The target is a bacterial ABM domain-containing protein.

Target sequence: MPENLTVIAHLRAKPGQETALRDALTALVEPTLREPGCIAYDLHVAVDEAGSFHFHEVWRGPDEHAANLQRPHLRAFLAQADDLLDGDIHVNLLRRLAPVT

Starting nanobody, numbered sequentially along its chain: QVQLVESGGSLVQPGGSLRLSCAASGRTFIIYTMGWFRQAPGKEREFVAAIRLIYGTTNYADSAKGRFTLSRDNTKNTVYLQMNSLKPDDTAVYYCAAEFGAGDVPPAEDYDYWGQGTQVTVSS

Co-folded model of the target and the binder:
Amino acid sequence: MPENLTVIAHLRAKPGQETALRDALTALVEPTLREPGCIAYDLHVAVDEAGSFHFHEVWRGPDEHAANLQRPHLRAFLAQADDLLDGDIHVNLLRRLAPVT
Amino acid sequence: QVQLVESGGSLVQPGGSLRLSCAASGRTFIIYTMGWFRQAPGKEREFVAAIRLIYGTTNYADSAKGRFTLSRDNTKNTVYLQMNSLKPDDTAVYYCAAEFGAGDVPPAEDYDYWGQGTQVTVSS
Repeated sequence: MPENLTVIAHLRAKPGQETALRDALTALVEPTLREPGCIAYDLHVAVDEAGSFHFHEVWRGPDEHAANLQRPHLRAFLAQADDLLDGDIHVNLLRRLAPVT
Repeated sequence: QVQLVESGGSLVQPGGSLRLSCAASGRTFIIYTMGWFRQAPGKEREFVAAIRLIYGTTNYADSAKGRFTLSRDNTKNTVYLQMNSLKPDDTAVYYCAAEFGAGDVPPAEDYDYWGQGTQVTVSS
């Protein structure tokens, strides 16, 4: 059976844009959870750094994650990313090794 | 907003090799597809190769398969086109392009950003 794809994405706000970035990222959550093959789409903020955000995502497979990158809500966010982000978006594609249940 | 700068084009002999670079400035988005196109004088621009940056997956035109290799260095926001076994038919201006939204093999009209081009000339 195909294995699920785990994705960890890290985004950092420009100084002064922490609330704006948080609001923009939060707005992605409900639309993304409704997409085919989205299993989890959890937004986190670092405990020791305001403006440092992580998504923990689980997708049925790479095709479903690739489709997410083309959705209008994600494209709309990415179009404003230059104004909000400090640096690059860092993305790790992962296969879960444990738990195996 | 992304600016793309190509480099590495030069004059080489048939059978030679070249490495083209495309550096993205402004902001790197791991979610882009980066493509190389080329245009010879009097001809239409044609697809050469593309890479989906987030997956590292590559696609090549038939004319490039087996001879060209597209790779990436995400720490430098740069993609490379290694061209081996060059032929006179490879002579062209080579353009780097970026497609927002990580399409698999986007057609030329879907690319949002284009570089200025770098000249590759293959002659004896």

All structures and outcomes here are computed, so every statement about binding is a prediction rather than a measurement.

## Mutant 1

What follows from changing the binder's Arg27 to Lys, Ile54 to Phe and Gly103 to Leu?

Result: A predicted loss. Arg27 originally forms a salt bridge with target Asp82 and hydrogen-bonds to the target backbone at Leu85 and Gly87. Lysine may not sustain that network, but with no reliable pose, the cause stays open.

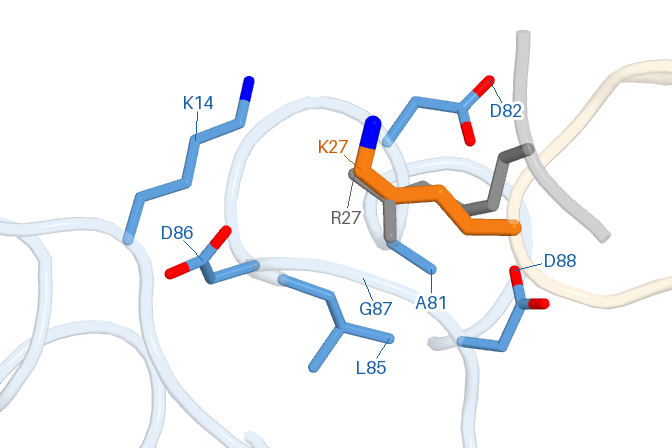
Arg27 to Lys, with the old side chain gray, the new one orange and target residues, including Asp82, Leu85 and Gly87, blue. Only one of the repeated predictions is pictured each time, with dashes for its possible hydrogen bonds; the text follows the consensus of the predictions, so the two can differ.

## Mutant 2

How does the binder fare with Thr33 to Ala and Glu99 to Gln?

Result: The prediction is a loss. Thr33 has no steady target contact and Glu99 only grazes target Arg75, so the contacts do not explain why the pose becomes uncertain.

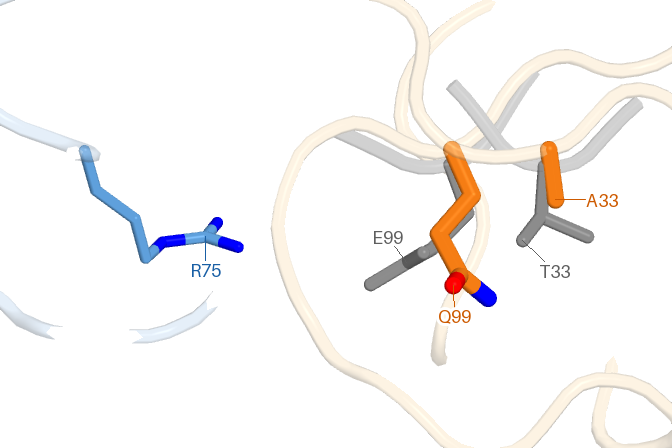
Glu99 to Gln and Thr33 to Ala, overlaid on the earlier pose, with target Arg75.

## Mutant 3

What about binder Tyr55 to Leu with Gly101 to Leu?

Result: This is a predicted loss, with no dependable pose. Tyr55, in CDR2, rests against target Pro62, His65, Ala66 and Leu93 and hydrogen-bonds to that helix. Leucine's side chain cannot make such bonds, though added bulk at 101 could also matter.

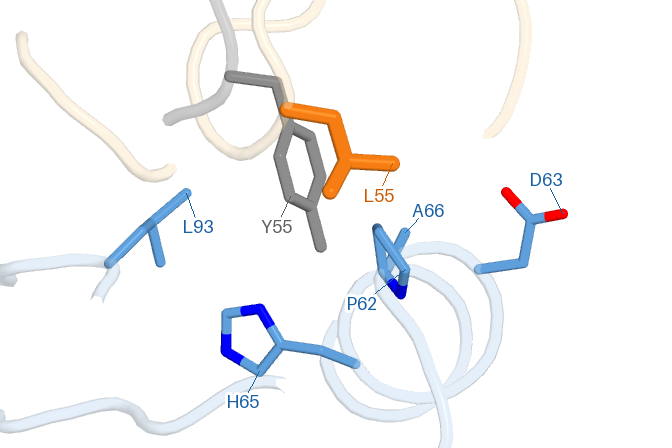
Tyr55 to Leu, with target Pro62, His65, Ala66 and Leu93.

## Mutant 4

What happens on changing binder Ile54 to Asn and Phe100 to Trp?

Result: A loss is predicted, and the pose is unresolved. Ile54 lies against target His65, Leu69, Val91 and Leu93, a largely hydrophobic patch that probably suits asparagine poorly. Tryptophan may also crowd the site Phe100 occupies beside target Arg75 and Leu78.

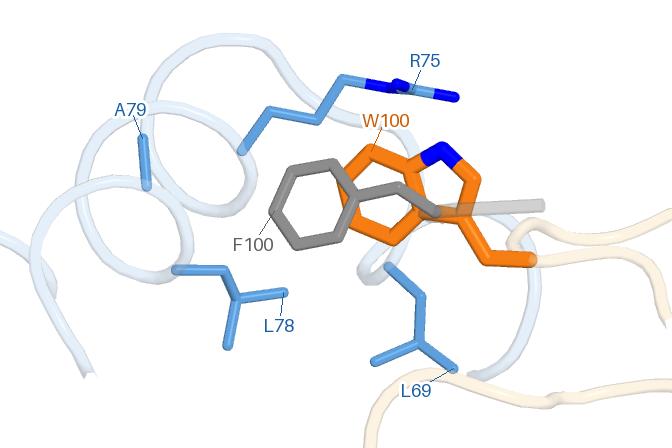
Phe100 to Trp, with target Leu69, Arg75 and Leu78.

## Mutant 5

How do binder Phe100 to Met and Gly101 to Arg fare?

Result: They give a predicted loss and no trustworthy pose. The ring contacting target Arg75 and Leu78 is removed, and Arg75 might repel the new arginine.

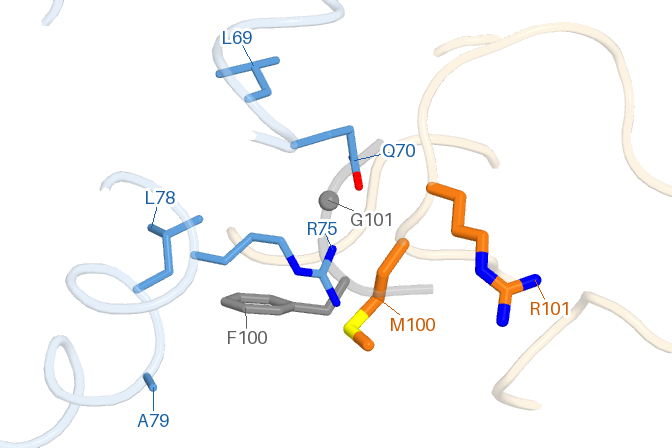
Phe100 to Met and Gly101 to Arg, with target Gln70, Arg75 and Leu78.

## Mutant 6

What comes of binder Phe29 to Trp and Tyr55 to Met?

Result: A predicted loss, with uncertain placement. Phe29 has no steady target contact, so losing Tyr55's ring and hydroxyl is a plausible cause, though neither change is isolated.

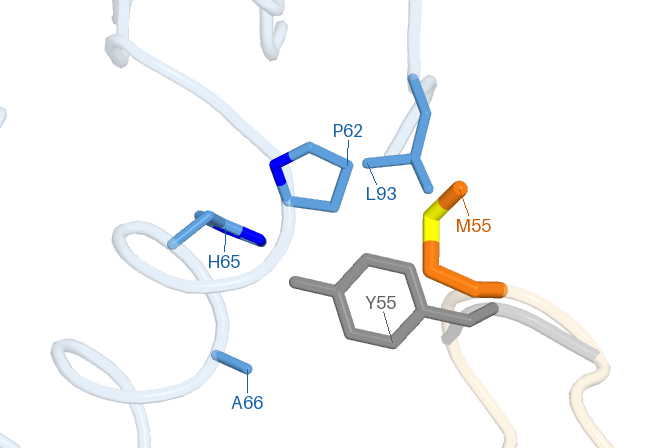
Tyr55 to Met, overlaid on the earlier pose, with target His65 and Ala66.

## Mutant 7

What if binder Phe29 to Trp accompanies Phe100 to Tyr?

Result: The pair brings a predicted loss, and no clear pose emerges. An added hydroxyl may fit poorly near target Leu78, or tryptophan may disturb the binder's CDR1 loop.

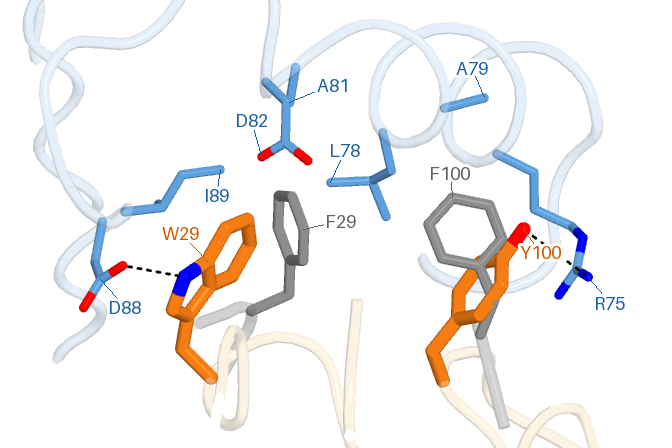
Phe100 to Tyr and Phe29 to Trp, with target Arg75, Leu78 and Asp88.

## Mutant 8

How does the binder respond to Phe29 to Met and Tyr55 to Val?

Result: It shows a predicted loss and cannot be placed reliably. Valine lacks the reach and hydroxyl that tyrosine offers target His65, which may contribute. The starting nanobody remains the best design so far.

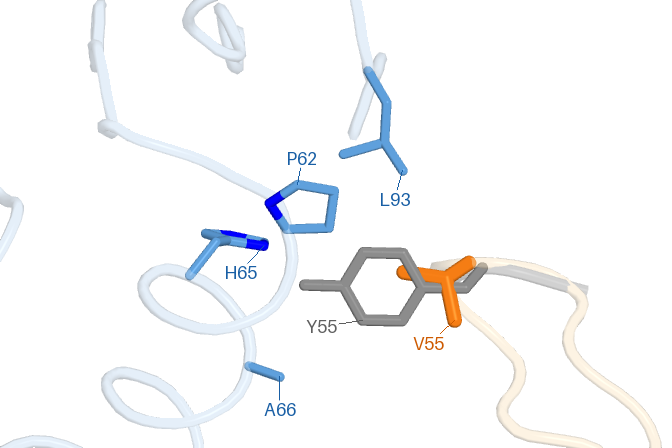
Tyr55 to Val, overlaid on the earlier pose, with target His65 and Leu93.

## Mutant 9

What do binder Ile31 to Leu and Phe100 to Val do?

Result: They produce a large predicted gain, and both carry forward. Leu31 keeps contact with target Leu78 and adds Leu69, while Val100 keeps Leu78 but gives up Arg75. Binder Arg27 gains backbone hydrogen bonds with target Asp82 and Ile89. Together, the reshaped side chains may seat the loops better around this hydrophobic patch.

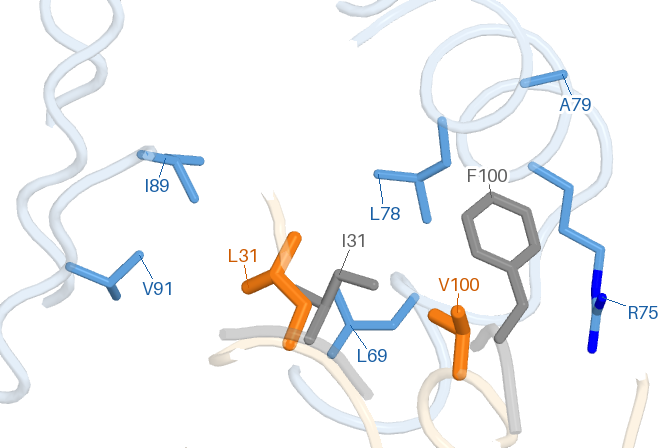
Phe100 to Val and Ile31 to Leu, with target Leu69, Arg75 and Leu78.

## Mutant 10

What is the effect of binder Thr28 to Val and Gly103 to Lys?

Result: A gain is predicted, and both changes stay. Like threonine, Val28 touches target Leu78 and Ile89, whose nonpolar side chains may suit it better. Lys103 reaches target Gln70, whereas glycine has no steady contact.

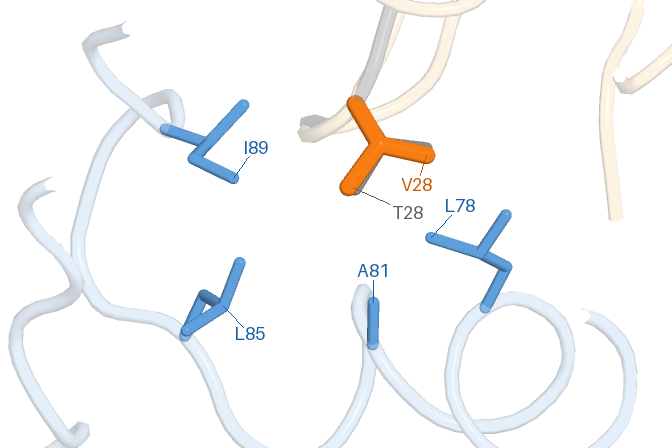
Thr28 to Val, with target Leu78 and Ile89.

## Mutant 11

How about binder Val28 to Asn with Ala102 to Leu?

Result: A predicted loss. Asn28 trades contact with target Leu78 for hydrogen bonds to Asp88 and Ile89, and Leu102 meets target Leu69. Binder Arg27 also switches hydrogen-bond partners, but these mixed shifts give no clear explanation.

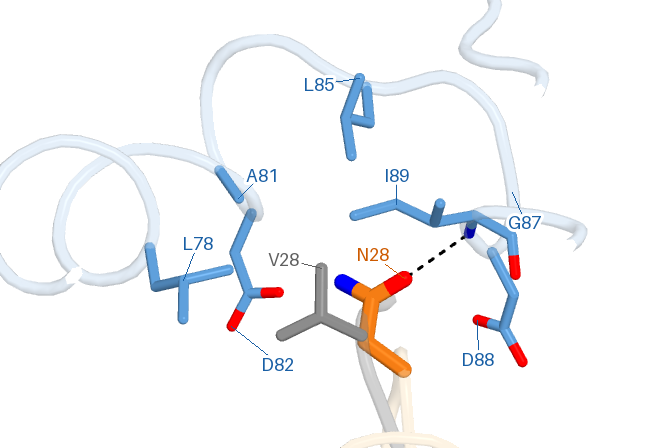
Val28 to Asn, with target Leu78, Asp88 and Ile89.

## Mutant 12

What follows from binder Leu31 to Ile and Ile54 to Val?

Result: The predicted loss is large, and the pose is uncertain. In the best design so far, Leu31 touches target Leu69, and Ile54 touches target Val91 and Leu93. Altered branching and a shorter side chain may loosen that fit.

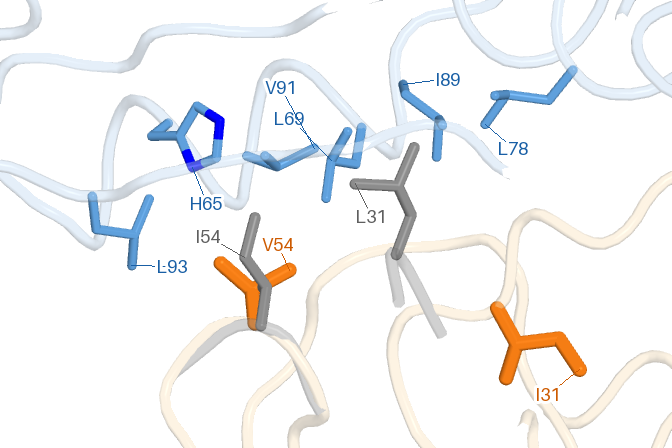
Ile54 to Val and Leu31 to Ile, overlaid on the earlier pose, with target Leu69, Val91 and Leu93.

## Mutant 13

How do binder Val100 to Asn and Lys103 to Thr turn out?

Result: They bring a large predicted loss. Val100 sits against target Leu78, with backbone hydrogen bonds to Gln70 and Arg75, whereas Asn100 only skims the surface. Thr103's new hydrogen bond to target Gln70 apparently cannot compensate.

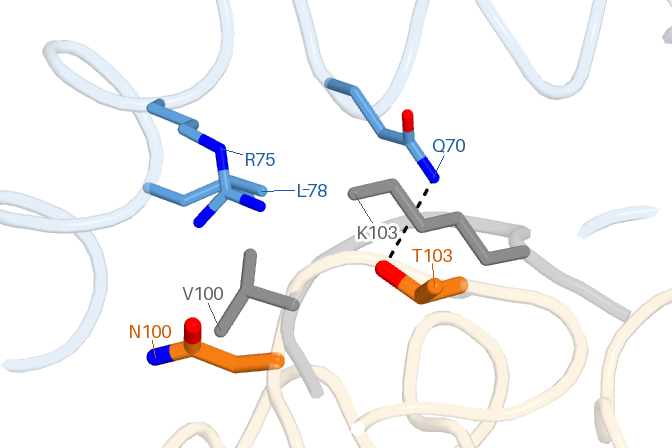
Val100 to Asn and Lys103 to Thr, with target Gln70, Arg75 and Leu78.

## Mutant 14

What happens with binder Ile54 to Leu and Ala102 to Leu?

Result: A predicted gain makes this the best design so far. Leu54 preserves contact with target Val91 and Leu93, and Leu102 settles against target Leu69, which alanine only brushes. Binder Tyr55 also regains target Pro62, so fuller hydrophobic packing is a plausible reason.

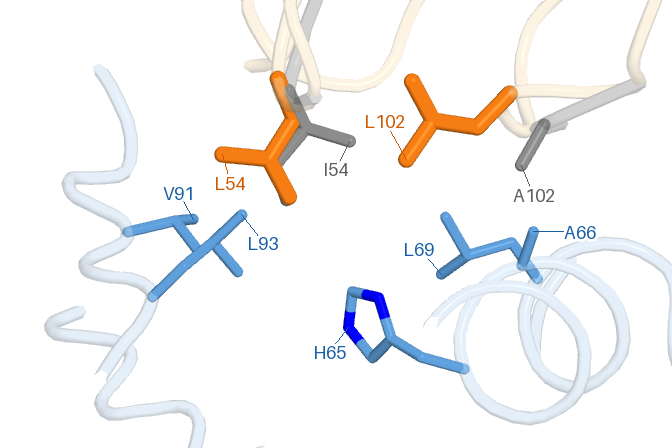
Ile54 to Leu and Ala102 to Leu, with target Leu69, Val91 and Leu93.

## Mutant 15

What comes of binder Val28 to Asn and Glu99 to Thr?

Result: The prediction is a loss. Asn28 again exchanges target Leu78 for hydrogen bonds to Asp88 and Ile89, while Thr99 lacks glutamate's hydrogen bond to target Gln70. Either missing contact could contribute.

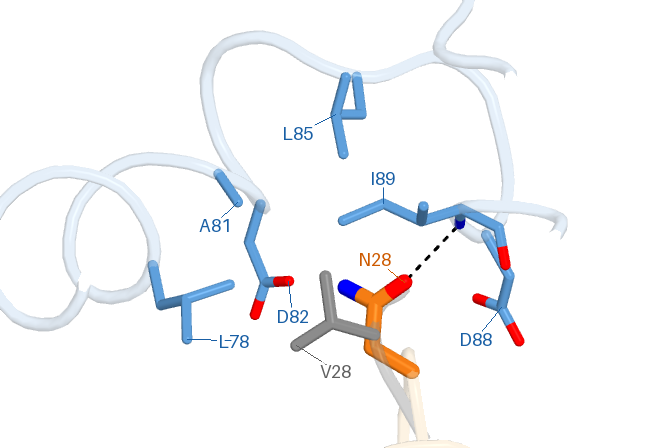
Val28 to Asn, with target Leu78, Asp82, Asp88 and Ile89.

## Mutant 16

What about binder Val28 to Asn, Glu99 to Thr and Pro106 to Ser?

Result: This is a predicted gain, and all three carry forward. Only Ser106 distinguishes it from mutant 15, yet neither proline nor serine steadily touches the target. Asn28 makes the same contacts as there, but Thr99 now hydrogen-bonds to target Gln70. Removing the rigid proline may let CDR3 adjust.

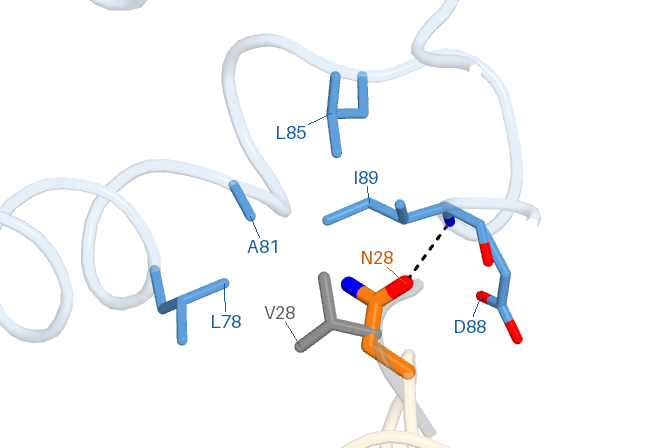
Val28 to Asn, with target Leu78, Asp88 and Ile89.

## Mutant 17

How does the binder fare with Met34 to Ile and Lys103 to Arg?

Result: It shows a predicted gain, and both changes are kept. Arg103 retains lysine's contact with target Asp63 and adds a salt bridge to Glu64, suggesting a good match to this acidic patch. Position 34 has no steady target contact but could act indirectly.

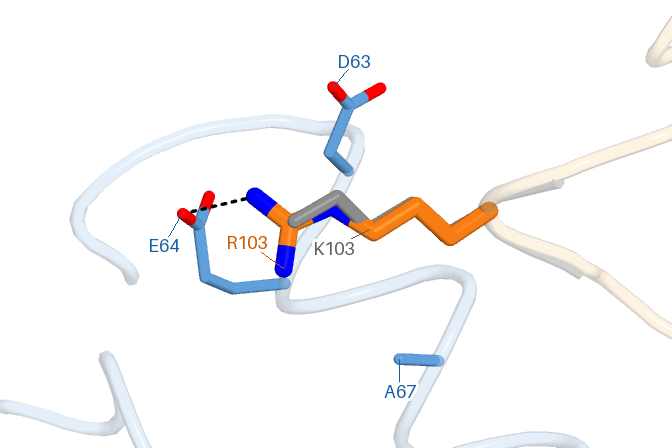
Lys103 to Arg, with target Asp63, Glu64 and Ala67.

## Mutant 18

What do binder Phe29 to Gln and Tyr55 to Ser do?

Result: A large loss is predicted, with no reliable pose. Serine is probably too short to replace Tyr55 against target Pro62, His65, Ala66 and Leu93. Phe29 only grazes target Asp88 but may support its own loop.

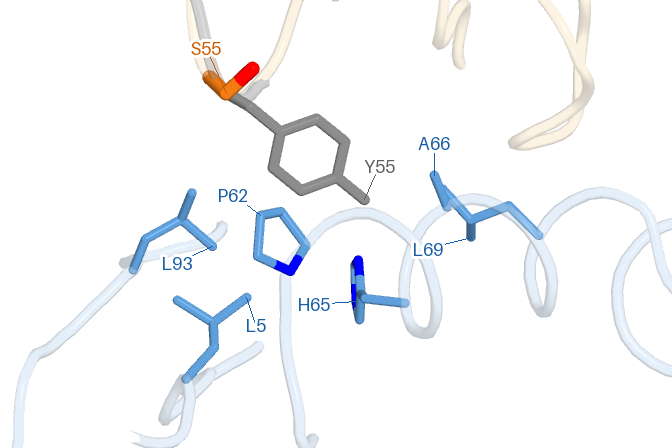
Tyr55 to Ser, overlaid on the earlier pose, with target Pro62, His65, Ala66 and Leu93.

## What the predictions favor

Mutant 17 is the best design overall, a large predicted gain over the start.

Its sequence: QVQLVESGGSLVQPGGSLRLSCAASGRNFILYTIGWFRQAPGKEREFVAAIRLLYGTTNYADSAKGRFTLSRDNTKNTVYLQMNSLKPDDTAVYYCAATVGLRDVSPAEDYDYWGQGTQVTVSS

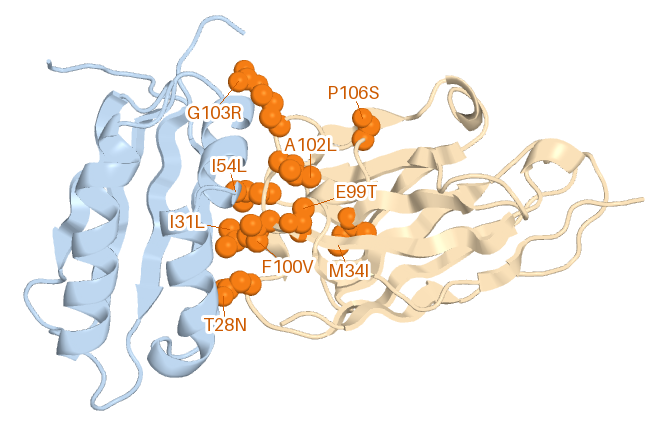
The final complex, with the target pale blue, the binder pale orange and side chains that differ from the start as orange spheres.

The predictions favor aliphatic side chains over the target's hydrophobic patch: binder Leu31 and Val100 against target Leu78, and binder Leu54 against target Val91 and Leu93. Binder Tyr55 and Leu102 lie along the target helix carrying Ala66.

Around this core, they favor polar partners. Binder Arg27 pairs with target Asp82 and Asp88, and binder Arg52 and Arg103 with target Asp63 and Glu64, while binder Asp112 meets target Arg75. Binder Asn28 and Thr99 supply hydrogen bonds, but give a predicted gain only alongside Ser106.

The binder changes to avoid, though each is tested only alongside others, are replacing Tyr55 or Phe29, shortening position 54, and putting asparagine or a bulkier aromatic residue at 54 or 100.